# Shaping a nanobody against a Streptomyces oxidoreductase

The target is a Streptomyces protein of the SgcJ/EcaC oxidoreductase family, possibly a single domain of it. The site spans a helical stretch, neighbouring strands and the loops around them.

Target sequence: MIRMTTETADVNSIKQVVATVERTQRTRDAEGFLALFHPDAVWTTAHGKVLIGFDAIAEFTRAVLPTASWDGEVTYEAVHTQFLRPDVAAVKVRQIYHSAEGDTEGAPLYVMTRQDDGRWLLHACQNTEVQVG

Starting nanobody: QVQLQESGGGLVQAGGSLRLSCAASGSISSASIMGWYRQAPGKQRELVAAINNVGYTIYANSVKGRFTISRDNAANTVYLQMNSLKPEDTAVYYCNVEDIKNPIIEEDYWGQGTQVTVSS

Here is the predicted structure of the unmutated complex.
């Protein structure tokens, strides 16, 4: 059942990438997180820092993630997946940072592409802070 | 709220040196990046150098080997030692702090800028 199960397998693969984002952020695993990115990926942080290409994303991630000492926990959920093409998905993600001071919410958009080997990679990431109030 | 105060700019002859300083007021988290950007007339603002709070550094290719960024975490101050200055280094230099408070919230602060002019 190739076509019908392929779409279900793609959705499951996309959810696994989002779960891997969560796990690597929680464990401060910079290289595991970076392995999820397409070489030509772009990333914009929630407040507008623009990172073009894997090298820029890697420099930023290596500067931040391994040394972060945040005391809360972050969760990521793929809340809506829209296939723009069979191998291109726009994924709305809900991020929650849970801390003793309360929760912070993000609503990033991930554009993901399926590679020839069937892996889905992050191709564009736009972080967005959800404003309180 | 973080406020940034740059100092150390000025006029210098080619081949000379300047040291820029930027002091940040207020609290900055342990996952912060401090840096320097510059903007020459008619050009886009560009990264010069950045440093995180454990000493990891990034330099623009055009300044590698000539400029050194450093940081005093106790003073919340970042420095840029600029050696072997060229007329091409003429620009307004801006201090920048990216305060990464948690995985979702990044706050970006900018100084007002300090002029560096390198004469031939």

Numbering runs sequentially along each chain rather than by an antibody scheme. Every structure and binding outcome here comes from computation, with nothing measured. Each step alters the parent, the best design up to that point.

## CDR3 along the strands and loops

Step 1. Binder Glu106 only grazes target Thr45, Ala46, His47 and Asn127. Is predicted binding preserved, improved or reduced following E106Y?

Result: Preserved, and the parent stays. The tyrosine rests on target Thr45 and Phe60, and its backbone hydrogen-bonds to His47, but these contacts bring no clear advantage.

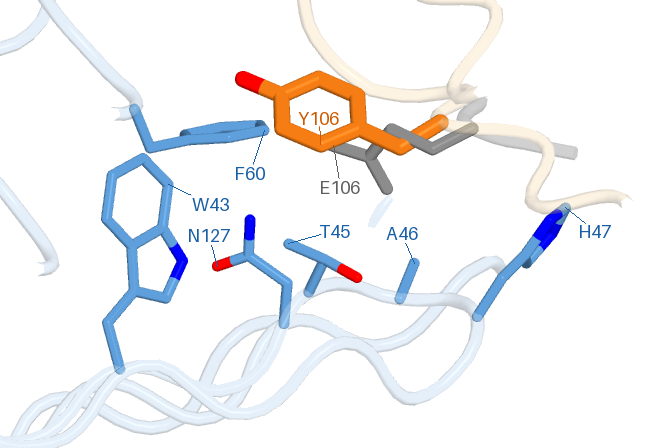
E106Y near target Thr45, His47 and Phe60, with the old side chain gray, the new one orange and target residues blue. Dashes in these pictures mark polar contacts in a single prediction; the description keeps to bonds found in a majority of the models.

Step 2. In CDR1, Ser30 hydrogen-bonds to target Ser69, while CDR3's Glu98 forms a salt bridge with target Lys49. Assuming the S30N and E98Y variant were built, would it be expected to beat the parent?

Result: Most likely, yes, and both substitutions carry forward. Asn30 keeps the bond to Ser69. Tyr98 hydrogen-bonds to target Thr45 and lies against Lys49 and Phe60. A ring bridging polar and greasy surfaces may outweigh the salt bridge, though neither substitution is tested alone.

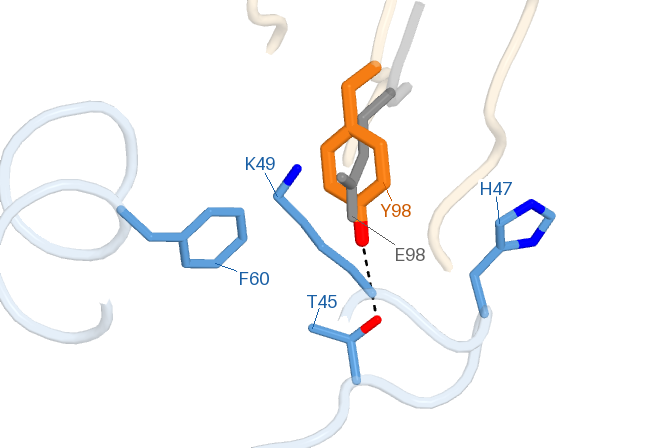
E98Y beside target Thr45, Lys49 and Phe60.

Step 3. Binder Ile104 lies across target Gln95 to Tyr97, Thr104 to Gly106, and Glu129. Binder Ile105 touches target Thr104 and Glu129. Do I104Q and I105M bring about stronger predicted binding?

Result: No, it weakens sharply, and no reliable pose emerges. Branched hydrophobic side chains probably fit these strands better than flexible ones, though either substitution could be responsible.

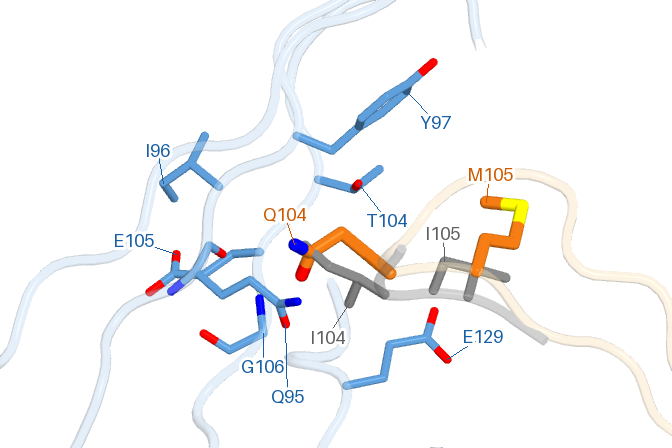
I104Q and I105M at target Gln95, Tyr97, Thr104 and Glu129.

Step 4. Binder Glu107 just brushes target His47. Does E107D preserve, improve or reduce modelled binding?

Result: It reduces it. The shorter aspartate brushes His47 too, so the contacts do not explain the loss.

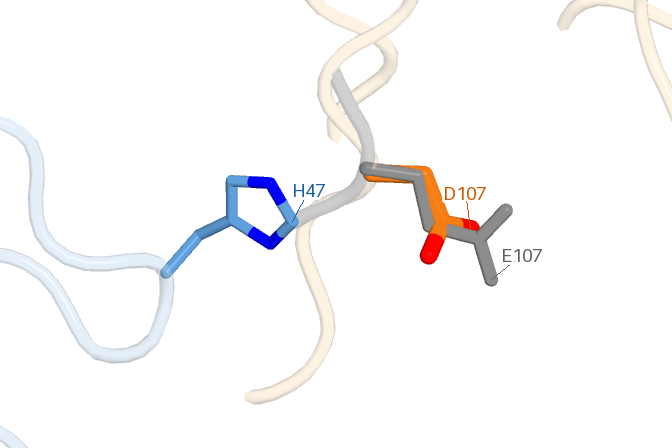
E107D near target His47.

## CDR3 around Trp70

Step 5. Binder Ile100 sits against target Phe60, Val64 and Trp70, with a backbone hydrogen bond to Trp70. Would an I100V variant be expected to outdo the parent?

Result: Most likely, yes, and it becomes the parent. Valine gives up Phe60 but keeps Val64, Trp70 and the backbone bond. Being one carbon smaller, it may settle more easily into this hydrophobic patch.

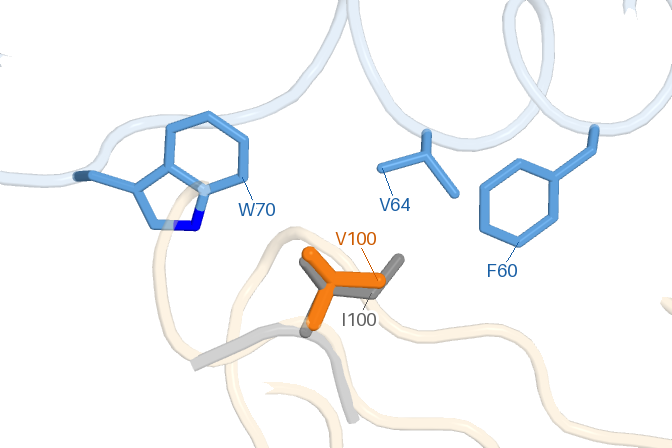
I100V among target Phe60, Val64 and Trp70.

Step 6. Binder Pro103 nestles against target Trp70, Val74 and Tyr97. Does P103I strengthen predicted binding?

Result: No, it falls steeply. Isoleucine keeps those partners and adds target Gln25, so what is missing may be proline's rigid hold on the loop.

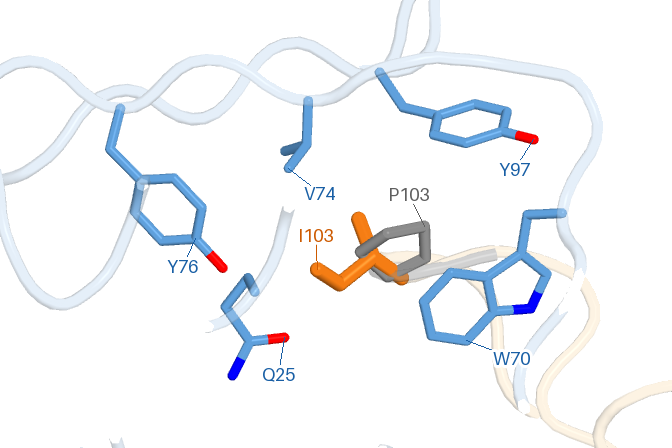
P103I beside target Gln25, Trp70, Val74 and Tyr97.

## The helix face and the His47 loop

Step 7. CDR1's Ile33 covers target Phe60, Ala63 and Val64, and CDR3's Asp108 leans on target His47. Is computed binding preserved, improved or reduced following I33Y and D108N?

Result: Reduced. Tyr33 touches Ala63 and hydrogen-bonds to its backbone, but leaves Phe60 and Val64. Asn108 finds no lasting partner, and binder Tyr98 loses its bond to target Thr45. Poorer helix packing, the missing charge or both could be the cause.

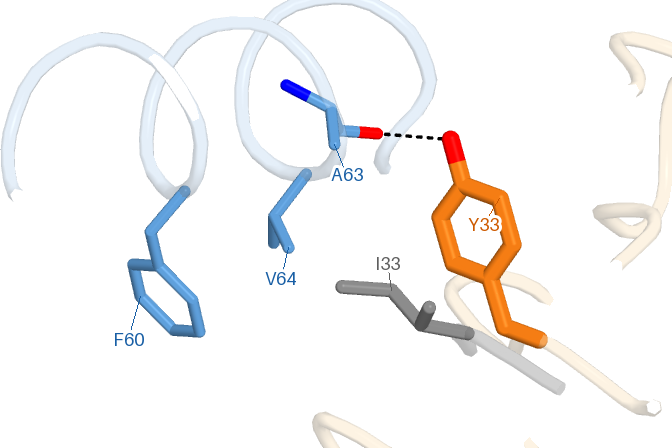
I33Y against target Phe60, Ala63 and Val64.

Step 8. CDR2's Asn52 hydrogen-bonds to the backbone of target Ala63, and binder Asp108 contacts target His47. If built, would the N52L and D108T variant be expected to beat the parent?

Result: Probably not; it falls far short, with no dependable pose. Leucine's side chain cannot hydrogen-bond and threonine lacks the charge, but their effects cannot be separated.

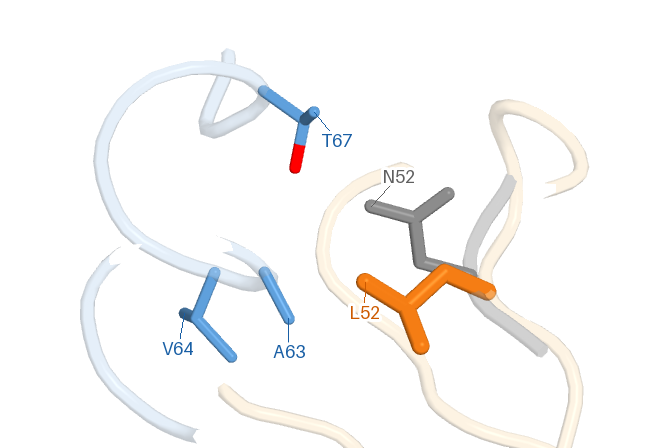
N52L near target Ala63, Val64 and Thr67.

Step 9. Binder Val100 contacts Val64 on the target helix and Trp70 just beyond it. Does V100G bring about stronger modelled binding?

Result: No, it weakens greatly. The backbone bond to Trp70 survives, but the packing vanishes, and binder Ala31 also loses touch with Trp70. Glycine probably leaves a hollow and loosens the loop.

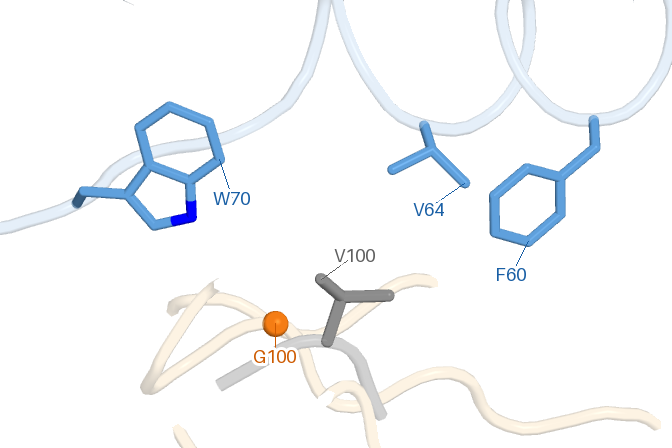
V100G among target Phe60, Val64 and Trp70.

Step 10. Binder Asp108 rests against target His47. Is predicted binding preserved, improved or reduced following D108K?

Result: Greatly reduced. Lysine holds no consistent contact with the target. A positive charge plausibly suits this histidine less well than a negative one.

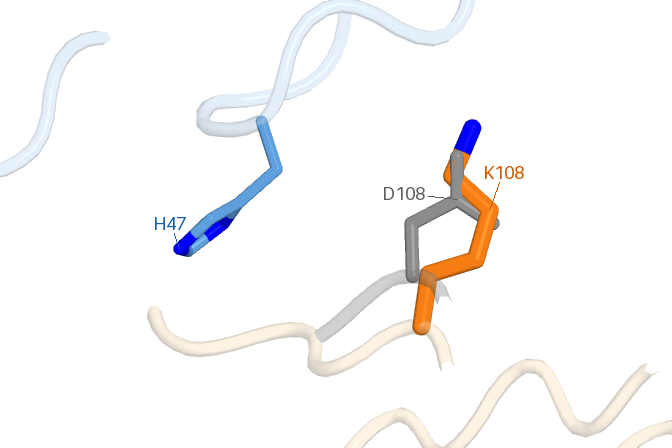
D108K near target His47.

Step 11. The parent's Asp108 touches target His47 without hydrogen-bonding to it. Assuming a D108E variant were built, would it be expected to bind better?

Result: Most likely, yes, and it is kept. Glutamate both touches and hydrogen-bonds to His47, although binder Glu106 loses a backbone bond to that residue. The extra carbon probably brings the acid within reach.

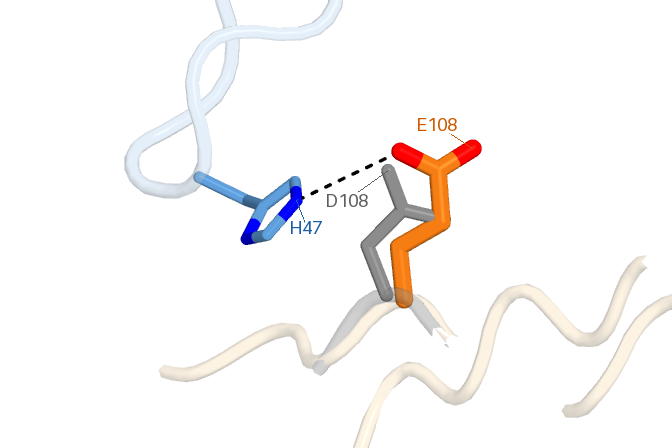
D108E near target His47.

## Where the CDRs meet the helix and the Trp70 loop

Step 12. Binder Asn30 hydrogen-bonds to target Ser69, and CDR2's Tyr56 lies on target Ala63. Do N30S and Y56M bring about stronger predicted binding?

Result: Yes, and both carry forward. Ser30 bonds to the Ser69 side chain and to the backbones of target Thr67 and Ser69, while Met56 lies along target Arg62. Either could supply the gain. The starting design also has Ser30 but lacks those extra bonds, so they probably depend on the surroundings.

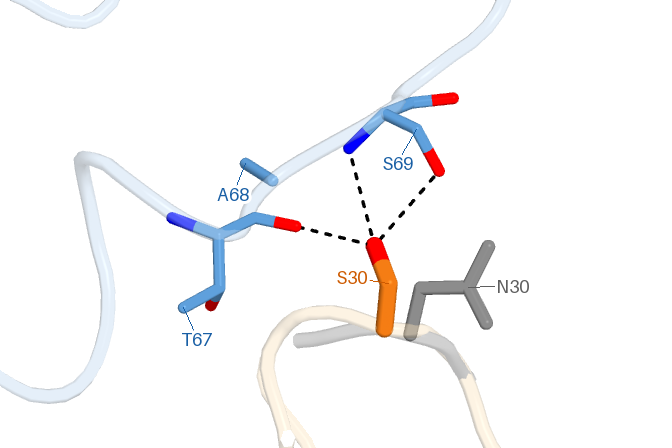
N30S beside target Thr67, Ala68 and Ser69.

Step 13. Binder Ala31 tucks against target Ala68 and Trp70, and binder Val100 against target Val64 and Trp70. Do A31L and V100Y preserve, improve or reduce computed binding?

Result: They reduce it severely, leaving no trustworthy pose. Both add bulk beside Trp70, so crowding by one or both is a likely cause.

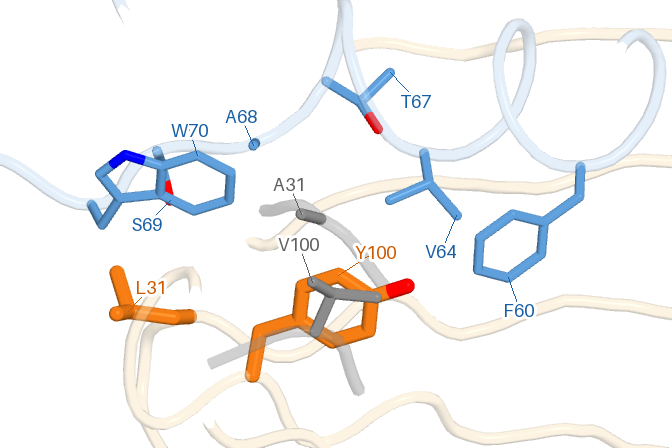
V100Y and A31L around target Val64, Ala68 and Trp70.

Step 14. Binder Ala31 meets target Ala68 and Trp70. Binder Tyr98 hydrogen-bonds to target Thr45 and touches His47, Lys49 and Phe60. Would a variant with A31G and Y98F be expected to beat the parent?

Result: Probably not; it falls far behind. Phe98 keeps the ring contacts but has no hydroxyl for Thr45. Gly31 scarcely reaches the target, and binder Val100 stops packing against Trp70. The missing hydroxyl and methyl may both matter.

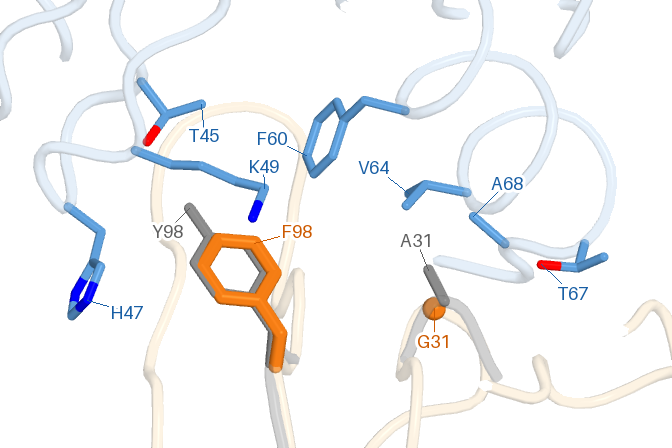
Y98F and A31G with target Thr45, Lys49, Phe60 and Ala68.

Step 15. Binder Val100 lies against target Val64 and Trp70, in a parent that now carries Ser30, Met56 and Glu108. Does V100I strengthen modelled binding?

Result: No, it drops sharply. Isoleucine reaches target Phe60 again, but binder Ile33 loses Phe60 and Ala63, and Ser30 loses a backbone bond to target Thr67. The extra carbon seems to displace CDR1, consistent with the preference in step 5.

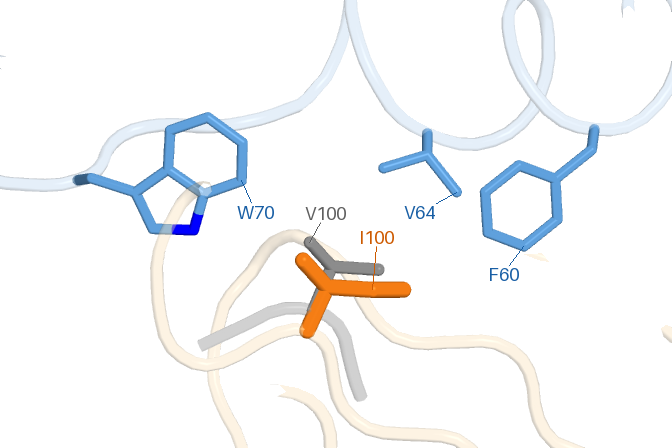
V100I among target Phe60, Val64 and Trp70.

Step 16. Binder Asn102 rests on target Tyr97. Is predicted binding preserved, improved or reduced following N102D?

Result: Reduced. Aspartate keeps Tyr97 and gains a hydrogen bond to target Thr104, so the contacts alone do not explain the decline. Partly burying a charge may be costly.

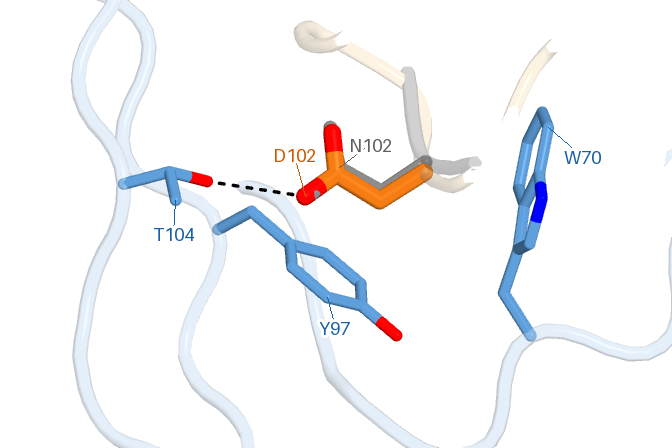
N102D beside target Trp70, Tyr97 and Thr104.

## The whole interface

The best design comes from step 12 and differs from the start by Y56M, E98Y, I100V and D108E. It is predicted to bind far better than the start, with a confidently modelled interface.

Final nanobody: QVQLQESGGGLVQAGGSLRLSCAASGSISSASIMGWYRQAPGKQRELVAAINNVGMTIYANSVKGRFTISRDNAANTVYLQMNSLKPEDTAVYYCNVYDVKNPIIEEEYWGQGTQVTVSS

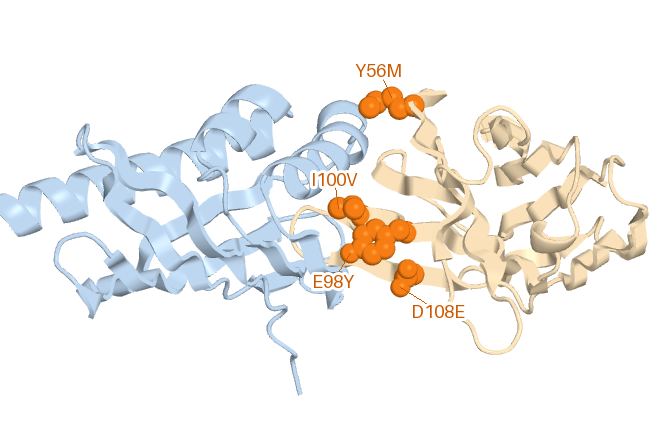
The final complex, with the target pale blue, the binder pale orange and side chains that differ from the start as orange spheres.

The predictions favor a close hydrophobic fit around target Val64 and Trp70. Valine at binder position 100 does better than glycine or isoleucine, and rigid Pro103 does better than isoleucine. Small Ala31, branched Ile33, and Ile104 and Ile105 on the strands also look worth keeping, though they are changed only in pairs.

Around that core, the favored design uses well-placed polar groups: Tyr98 for target Thr45, Glu108 for His47, Ser30 for Thr67 and Ser69, and Asn52 for the Ala63 backbone. Met56 covers target Arg62.

The models argue against extra bulk or gaps beside target Trp70, lysine at binder position 108, and aspartate at 102 or 107. Added contacts alone do not guarantee better predicted binding.